Q: What is the target?

A: It is bS6, a protein of the bacterial small ribosomal subunit.

Target sequence: MRYYETMMILKSSLDHEGTEGVITNFKGLIQKLGGKVIDEERWGRRKLAYPIKHQESGIYAILYFTGEGDLVKELDRVMKITDEVTRYRIVKRDDLLKKSLMRGE

Q: What is the starting design, and where does it sit?

A: It is an 80-residue helical minibinder.

Starting sequence: NREEIEEAEVQKFIKQLLFKNMELEGVDEEMLQEAVEEFVEIARGFTKSMRRRAIEIIESILEEGDELLKRVLEEVKKMQ

Structure prediction before any mutation:
Amino acid sequence: MRYYETMMILKSSLDHEGTEGVITNFKGLIQKLGGKVIDEERWGRRKLAYPIKHQESGIYAILYFTGEGDLVKELDRVMKITDEVTRYRIVKRDDLLKKSLMRGE
Amino acid sequence: NREEIEEAEVQKFIKQLLFKNMELEGVDEEMLQEAVEEFVEIARGFTKSMRRRAIEIIESILEEGDELLKRVLEEVKKMQ
């Protein structure tokens, strides 16, 4: 079991319902693949450093989860082909394994 | 308690750095260098232990092509 974050910048054209749908779908996928979502952060709409895919802003969010490496490969594949995702990065948090403090609920 | 506050600030710095790295994928040198200077100045205000923790985290997450992270890492190491 390993700690991961997936950081995402979503299309600014999404409304609240669309944003919730996208995030809920990724949380569902993580769970379906045997992972556990342990936290999330919503940073809201933020101006981009420069336009990306004609968007001047994006919706910033982070999901924190645990799981096995095969989960991450499939999550990466799905996020890569999801039109609502302007940018994403899945980060392996080995630094959290070296600390005795682990996030959980 | 001070350790918890410092860890939270370092974690915030890392998340901001990662998002900026994601935003700047494929941009010109001028924008990249401006971002490097911003994050280096933030790290200059950290304690020595906070910078050591930041270095540890960046080294553990760094991937090929993470130019912003690489440059910030190099500059922060010089402060130690």
């Amino acid at each position: 079991m390993r700690y991961y974050e997936t950081m995402m910048i979503l299309k600014s054209s999404l409304d609240h319902e669309g944003t919730e749908g996208v995030i809920t779908n990724f949380k569902g996928l993580i769970q379906k693949l045997g992972g556990k979502v342990i936290d999330e952060e919503r940073w809201g709409r933020r101006k981009l450093a420069y336009p990306i895919k004609h968007q001047e802003s994006g919706i910033y969010a982070i999901l924190y989860f645990t799981g096995e490496g095969d989960l991450v490969k499939e999550l990466d594949r799905v996020m890569k082909i999801t039109d609502e995702v302007t940018r994403y990065r899945i980060v392996k948090r080995d630094d959290l394994l070296k600390k005795s403090l682990m996030r959980g609920e | 308690n001070r350790e918890e506050i410092e860890e939270a600030e370092v974690q915030k710095f890392i998340k901001q750095l990662l998002f900026k790295n994601m935003e700047l994928e494929g941009v010109d040198e001028e924008m990249l260098q401006e971002a490097v200077e911003e994050f280096v100045e933030i790290a200059r205000g950290f304690t020595k232990s906070m910078r050591r923790r930041a270095i540890e985290i960046i080294e553990s997450i760094l991937e090929e092509g993470d130019e912003l992270l690489k440059r910030v890492l190099e500059e922060v190491k010089k402060m130690q």

It lies across the target's β-sheet, reaching a loop around target Y50 and a helix around target D95. All structures and binding changes here are computed from predicted interfaces rather than measured. Each candidate is compared with the parent sequence, the best design so far, and edits always refer to the binder.

Q: Does Q16F/E23W/R53Y make the binder less effective?

A: Yes, it is predicted to bind less well. In the first helix, E23 hydrogen-bonds to target Y60 and the backbone of target A49. Tryptophan keeps only the Y60 bond, and the binder shifts. F16 adds contact with target L48, but Y53 gives up the salt bridge to target D95.

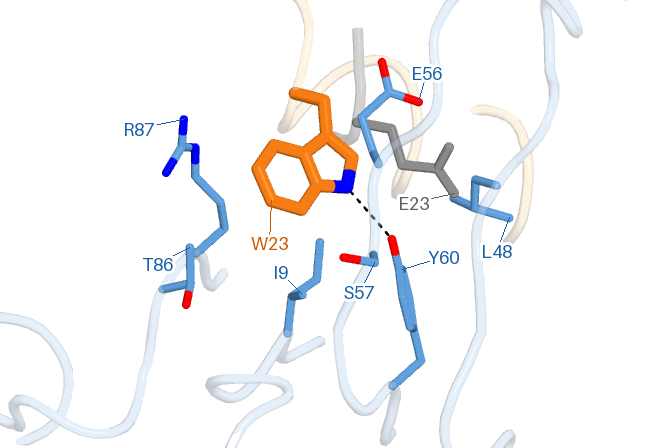
E23W near target I9, L48 and Y60, with the old side chain gray, the new one orange and target residues blue. In every panel, a dashed line is a polar contact in that particular model; the text goes by what most predictions agree on, which may be fewer bonds.

Q: Is F19Y/E63Q an upgrade over the parent sequence?

A: No, it is a large predicted downgrade. F19, in the first helix, nestles among target M7, I9, W43, Y60 and I62. Tyrosine keeps these neighbours and hydrogen-bonds to the backbone of target M8 and A61, yet burying a hydroxyl may be costly. Loop residue Q63 also loses a salt bridge to target R89.

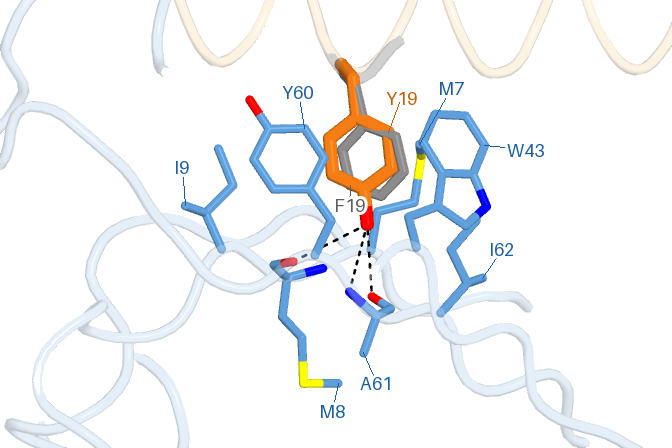
F19Y among target M7, M8, W43 and A61.

Q: Does E23I/I57Q tend to improve or spoil binding?

A: It is predicted to spoil it. I23 touches target L48, A49 and I52, but its side chain cannot make glutamate's hydrogen bonds. In the third helix, Q57 only grazes target D95, which also loses its salt bridge with binder R53.

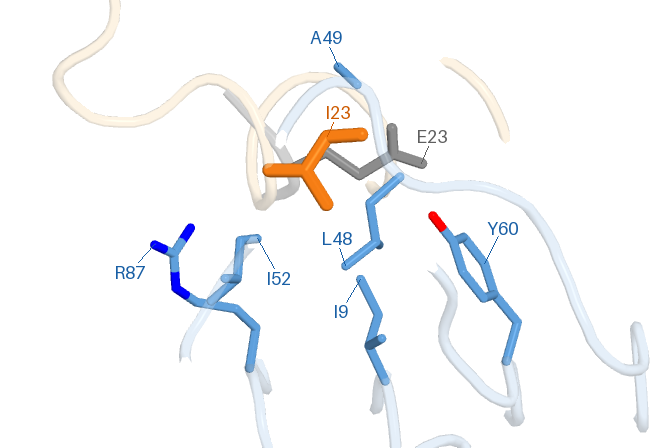
E23I beside target L48, A49, I52 and Y60.

Q: Is F19I/L69D an upgrade or a downgrade?

A: A large downgrade in predicted binding. I19 loses target I9 and I62, suggesting that it underfills the ring's space. D69, in the fourth helix, gains a salt bridge to target R89 without rescuing the candidate.

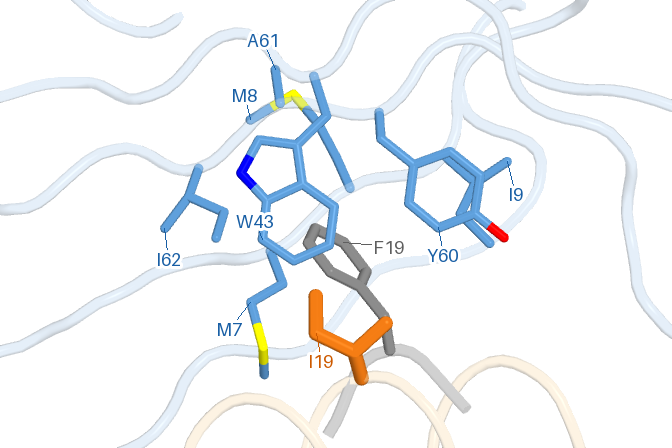
F19I among target M7, I9, W43 and I62.

Q: Does L18I/F19M weaken binding?

A: Yes, greatly, in the model. Flexible M19 retains most of the ring's neighbours but misses target I9. Next door, I18 keeps target M7 and trades R89 for V91.

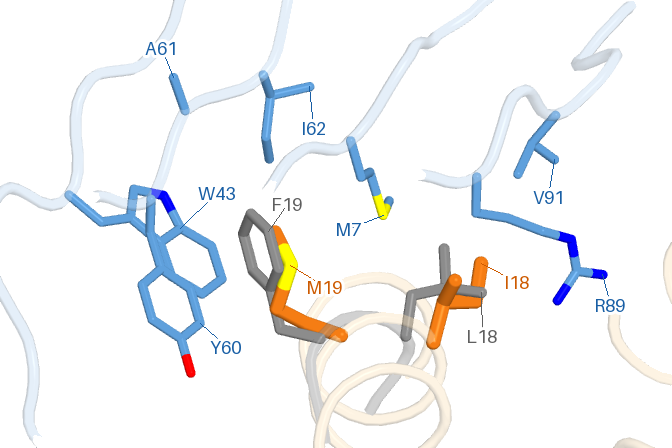
F19M and L18I with target M7, W43, R89 and V91.

Q: Is E7K/V27I an upgrade?

A: No, a predicted downgrade. E7, early in the first helix, brushes target K99, whereas lysine finds no lasting partner, perhaps through charge repulsion. Loop residue I27 loses valine's contact with target Y50.

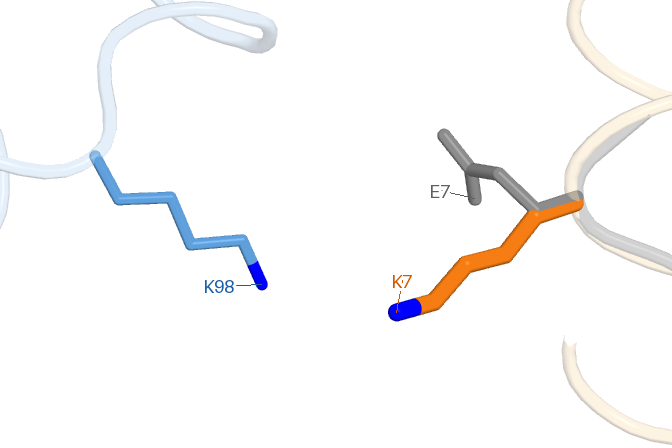
E7K near target K98, with the old binder laid onto the new pose.

Q: Does E3R/E23S/L69K improve or spoil binding?

A: It is predicted to spoil it badly. The binder's placement becomes too uncertain to read contacts. Of the replaced residues, only E23 has substantial contacts in the parent sequence, so the much shorter serine is a plausible cause.

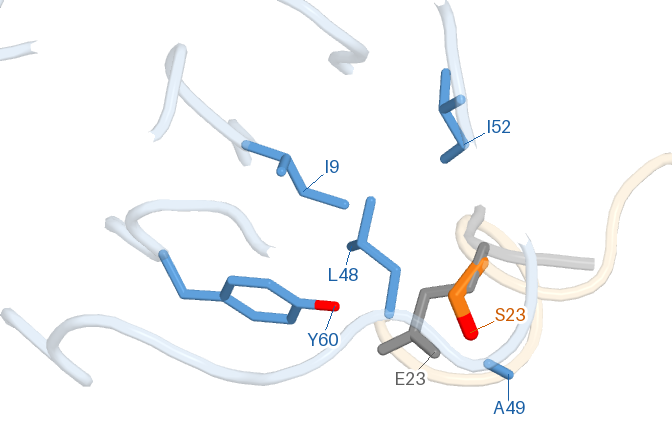
E23S with target L48, A49 and Y60.

Q: Is M22E/E23M/I61V an upgrade or a downgrade?

A: A large predicted downgrade. Glutamate at 22 forms a salt bridge with target R89 but abandons methionine's hydrophobic contacts with target M7 and I9. M23 loses the hydrogen bonds to target A49 and Y60. V61, in the third helix, preserves isoleucine's contacts, so the other edits seem likelier causes.

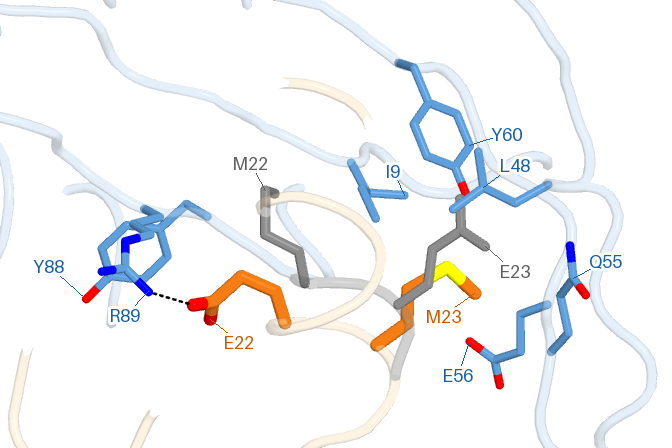
E23M and M22E near target I9, Y60 and R89.

Q: Does V27L/E56L/I57T make the binder less effective?

A: No, it is predicted to be about equally effective. L27 still meets target Y50, and L56 loses only a glancing contact with target K98. T57 loosens its hold on target D95, and binder R53's salt bridge there disappears, suggesting that this edge is forgiving.

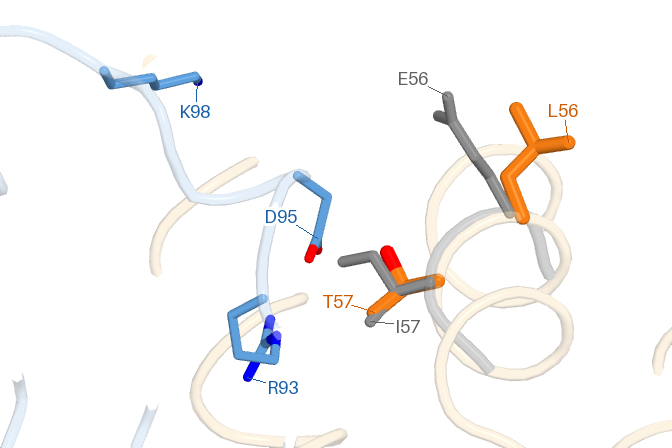
I57T and E56L near target R93, D95 and K98.

Q: Is K12R/Q16E/M31K an upgrade over the parent sequence?

A: Yes, a predicted upgrade, and it becomes the parent sequence. R12 reaches target W43, where lysine had no stable contact, though it approaches the like-charged target R46. E16 keeps its W43 contact and adds a salt bridge to R46. K31, in the second helix, largely withdraws from target A49 and Y50. The new first-helix contacts may explain the gain, but no edit is isolated.

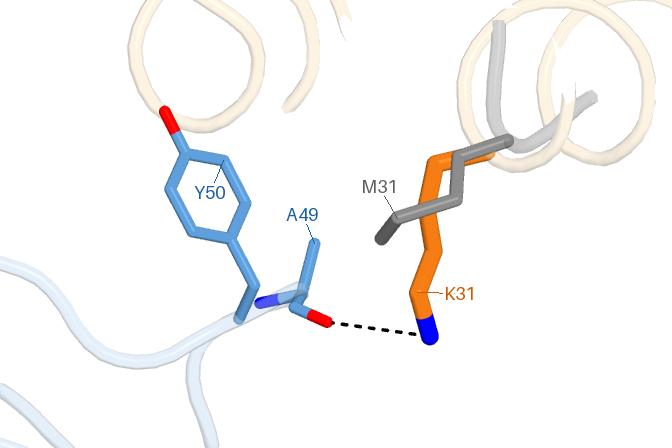
M31K beside target A49 and Y50.

Q: Does F19L/N21D improve or spoil binding?

A: It spoils predicted binding severely. Like isoleucine, L19 loses target I9 and I62. Neighbouring D21 gains a salt bridge to target R89, which apparently cannot make up for the missing ring.

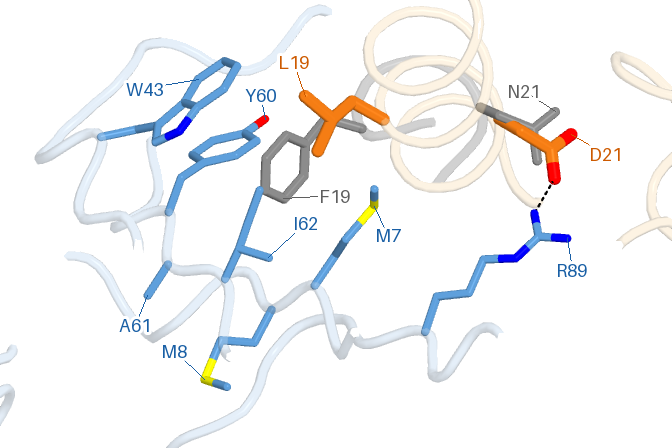
F19L and N21D with target M7, W43, I62 and R89.

Q: Is E23M/L24P an upgrade or a downgrade?

A: A predicted downgrade. M23 again forfeits the hydrogen bonds to target A49 and Y60, and position 24 swaps target Y50 for R87. Proline may distort the end of the helix. The binder shifts, breaking its salt bridges to target R46 and R87.

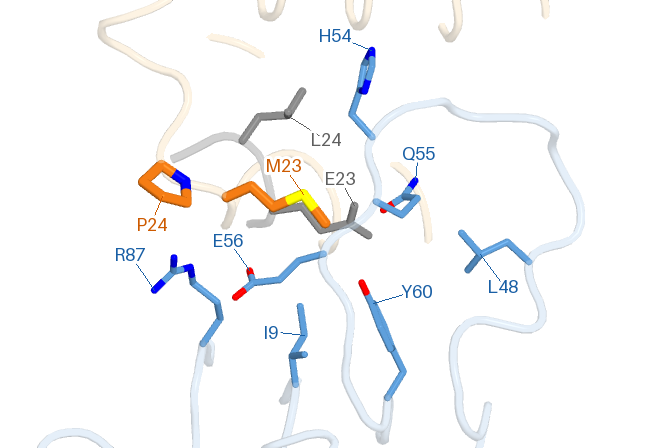
E23M and L24P near target L48, Y60 and R87.

Q: Does E25P/V27A/I61V weaken binding?

A: No, predicted binding stays about the same. P25 loses the salt bridge to target R87, but both it and A27 make backbone hydrogen bonds to target Y50, perhaps compensating. V61 keeps the backbone bond to target R89 and the contact with target V91.

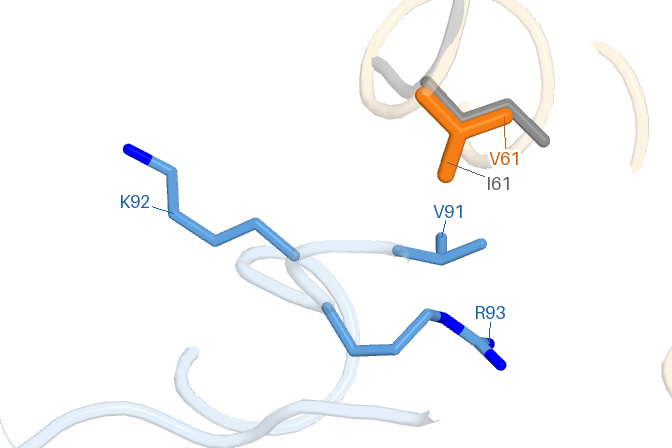
I61V beside target V91, K92 and R93.

Q: Is E9I/R12L an upgrade?

A: No, a sideways move in the model. Position 9 has no lasting target contact either way. L12 still leans against target W43 and removes the like-charge pairing with R46, so arginine's charge seems unnecessary.

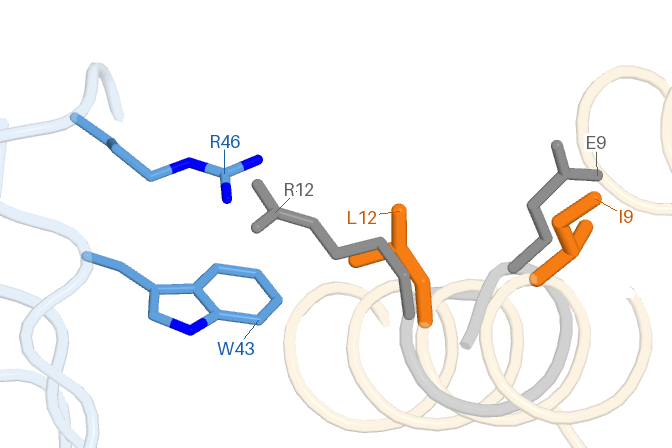
R12L and E9I with target W43 and R46.

Q: Does E7D/I57T improve or spoil binding?

A: It seems to do neither in the predictions. D7 keeps the salt bridge that E7 makes to target K99 in this parent sequence. T57 again loosens contact with target D95, and binder R53's bridge goes, at no evident cost.

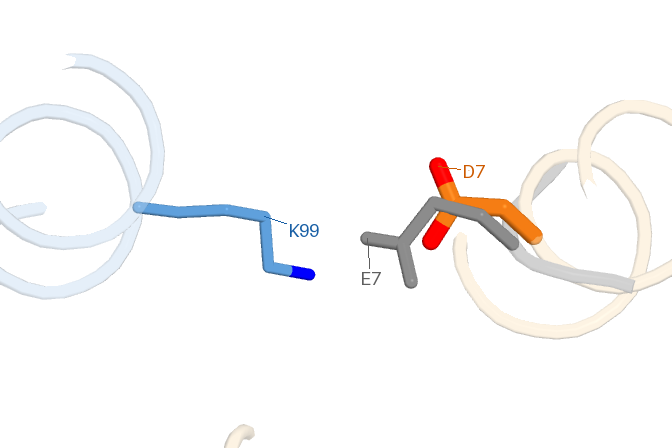
E7D beside target K99.

Q: Is E16M/K31P/D66S an upgrade or a downgrade?

A: A downgrade in predicted binding. M16 still touches target W43 but cannot pair with R46, and loop residue S66 loses the salt bridge to target R89. These losses may outweigh P31's new contact with target Y50.

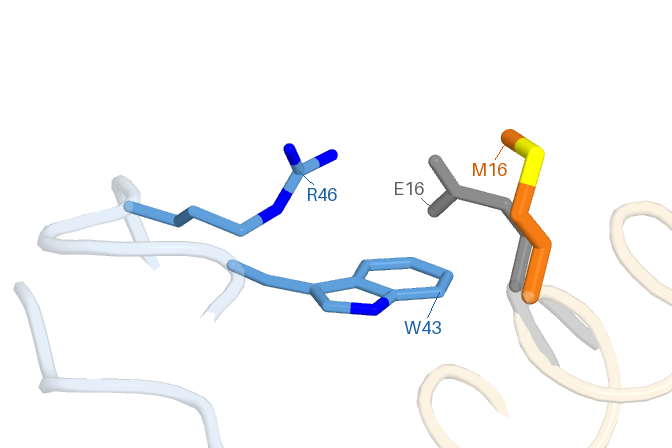
E16M beside target W43 and R46.

Q: Does K15E/E16L make the binder less effective?

A: Yes, less effective in the model. K15 forms a salt bridge with target E41 and a hydrogen bond with target Y64. Glutamate loses both, pairing with target R93 but approaching the acidic target E5. L16 drops the bridge to target R46. The original charges appear to suit this surface better.

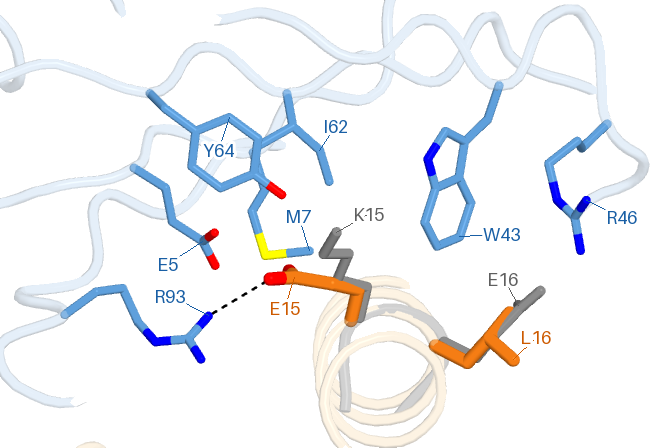
K15E and E16L near target E5, W43, R46 and R93.

Q: Is K20R/D28P an upgrade?

A: Yes, a predicted upgrade, and it becomes the parent sequence. R20, like lysine, only skims target A49. P28 rests against target Y50, where aspartate had no stable contact, and binder L24 gains target A49. Proline suits an aromatic face and may stiffen the loop, though its effect is not isolated.

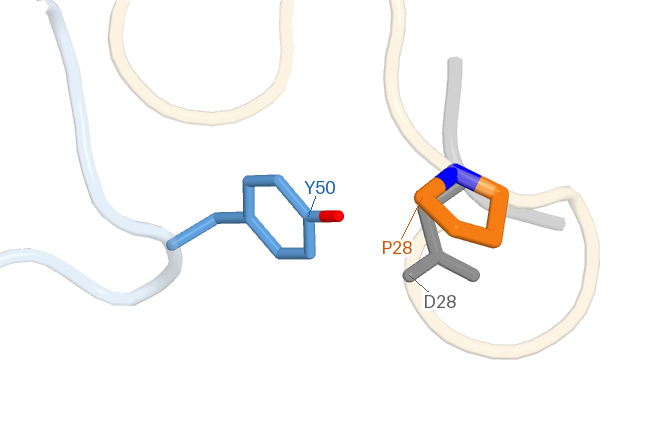
D28P beside target Y50.

Q: Does E7D/F19M/R53L improve or spoil binding?

A: It is predicted to spoil it. D7 pairs with target K99, while L53 loses the bridge to target D95, and M19 again misses target I9. Since earlier candidates tolerate both E7D and the loss of that bridge, F19M is the likeliest cause.

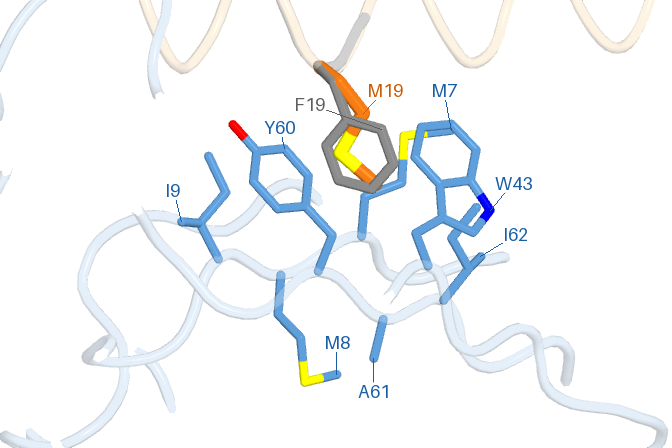
F19M among target M7, I9, W43 and I62.

Q: Which design is best overall?

A: The one carrying K12R/Q16E/K20R/D28P/M31K. It is predicted to bind far better than the start, with a confidently modelled interface.

Final sequence: NREEIEEAEVQRFIKELLFRNMELEGVPEEKLQEAVEEFVEIARGFTKSMRRRAIEIIESILEEGDELLKRVLEEVKKMQ

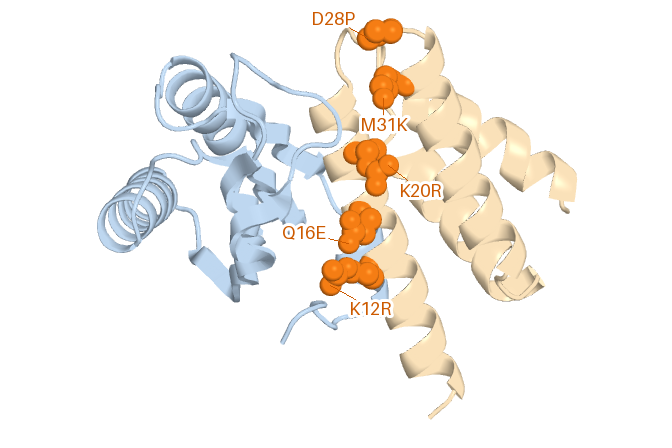
The final complex, with the target pale blue, the binder pale orange and side chains that differ from the start as orange spheres.

Q: What does this target want from a binder?

A: The predictions favor a first helix that covers the sheet's hydrophobic patch, with phenylalanine at 19 and hydrophobic L18 and M22 beside it. They favor glutamate at 23, hydrogen-bonding to target A49 and Y60, a positive charge at 15 facing target E41, and a negative one at 16 facing target R46. A large side chain at 12 against target W43 and proline at 28 against target Y50 also fit, while positions 57 and 61 tolerate some smaller residues.

Edits come in groups, so individual preferences are inferences. Still, every candidate replacing F19 or E23 has worse predicted binding, which argues against changing either, or giving up hydrophobic contact on the sheet for another salt bridge to target R89.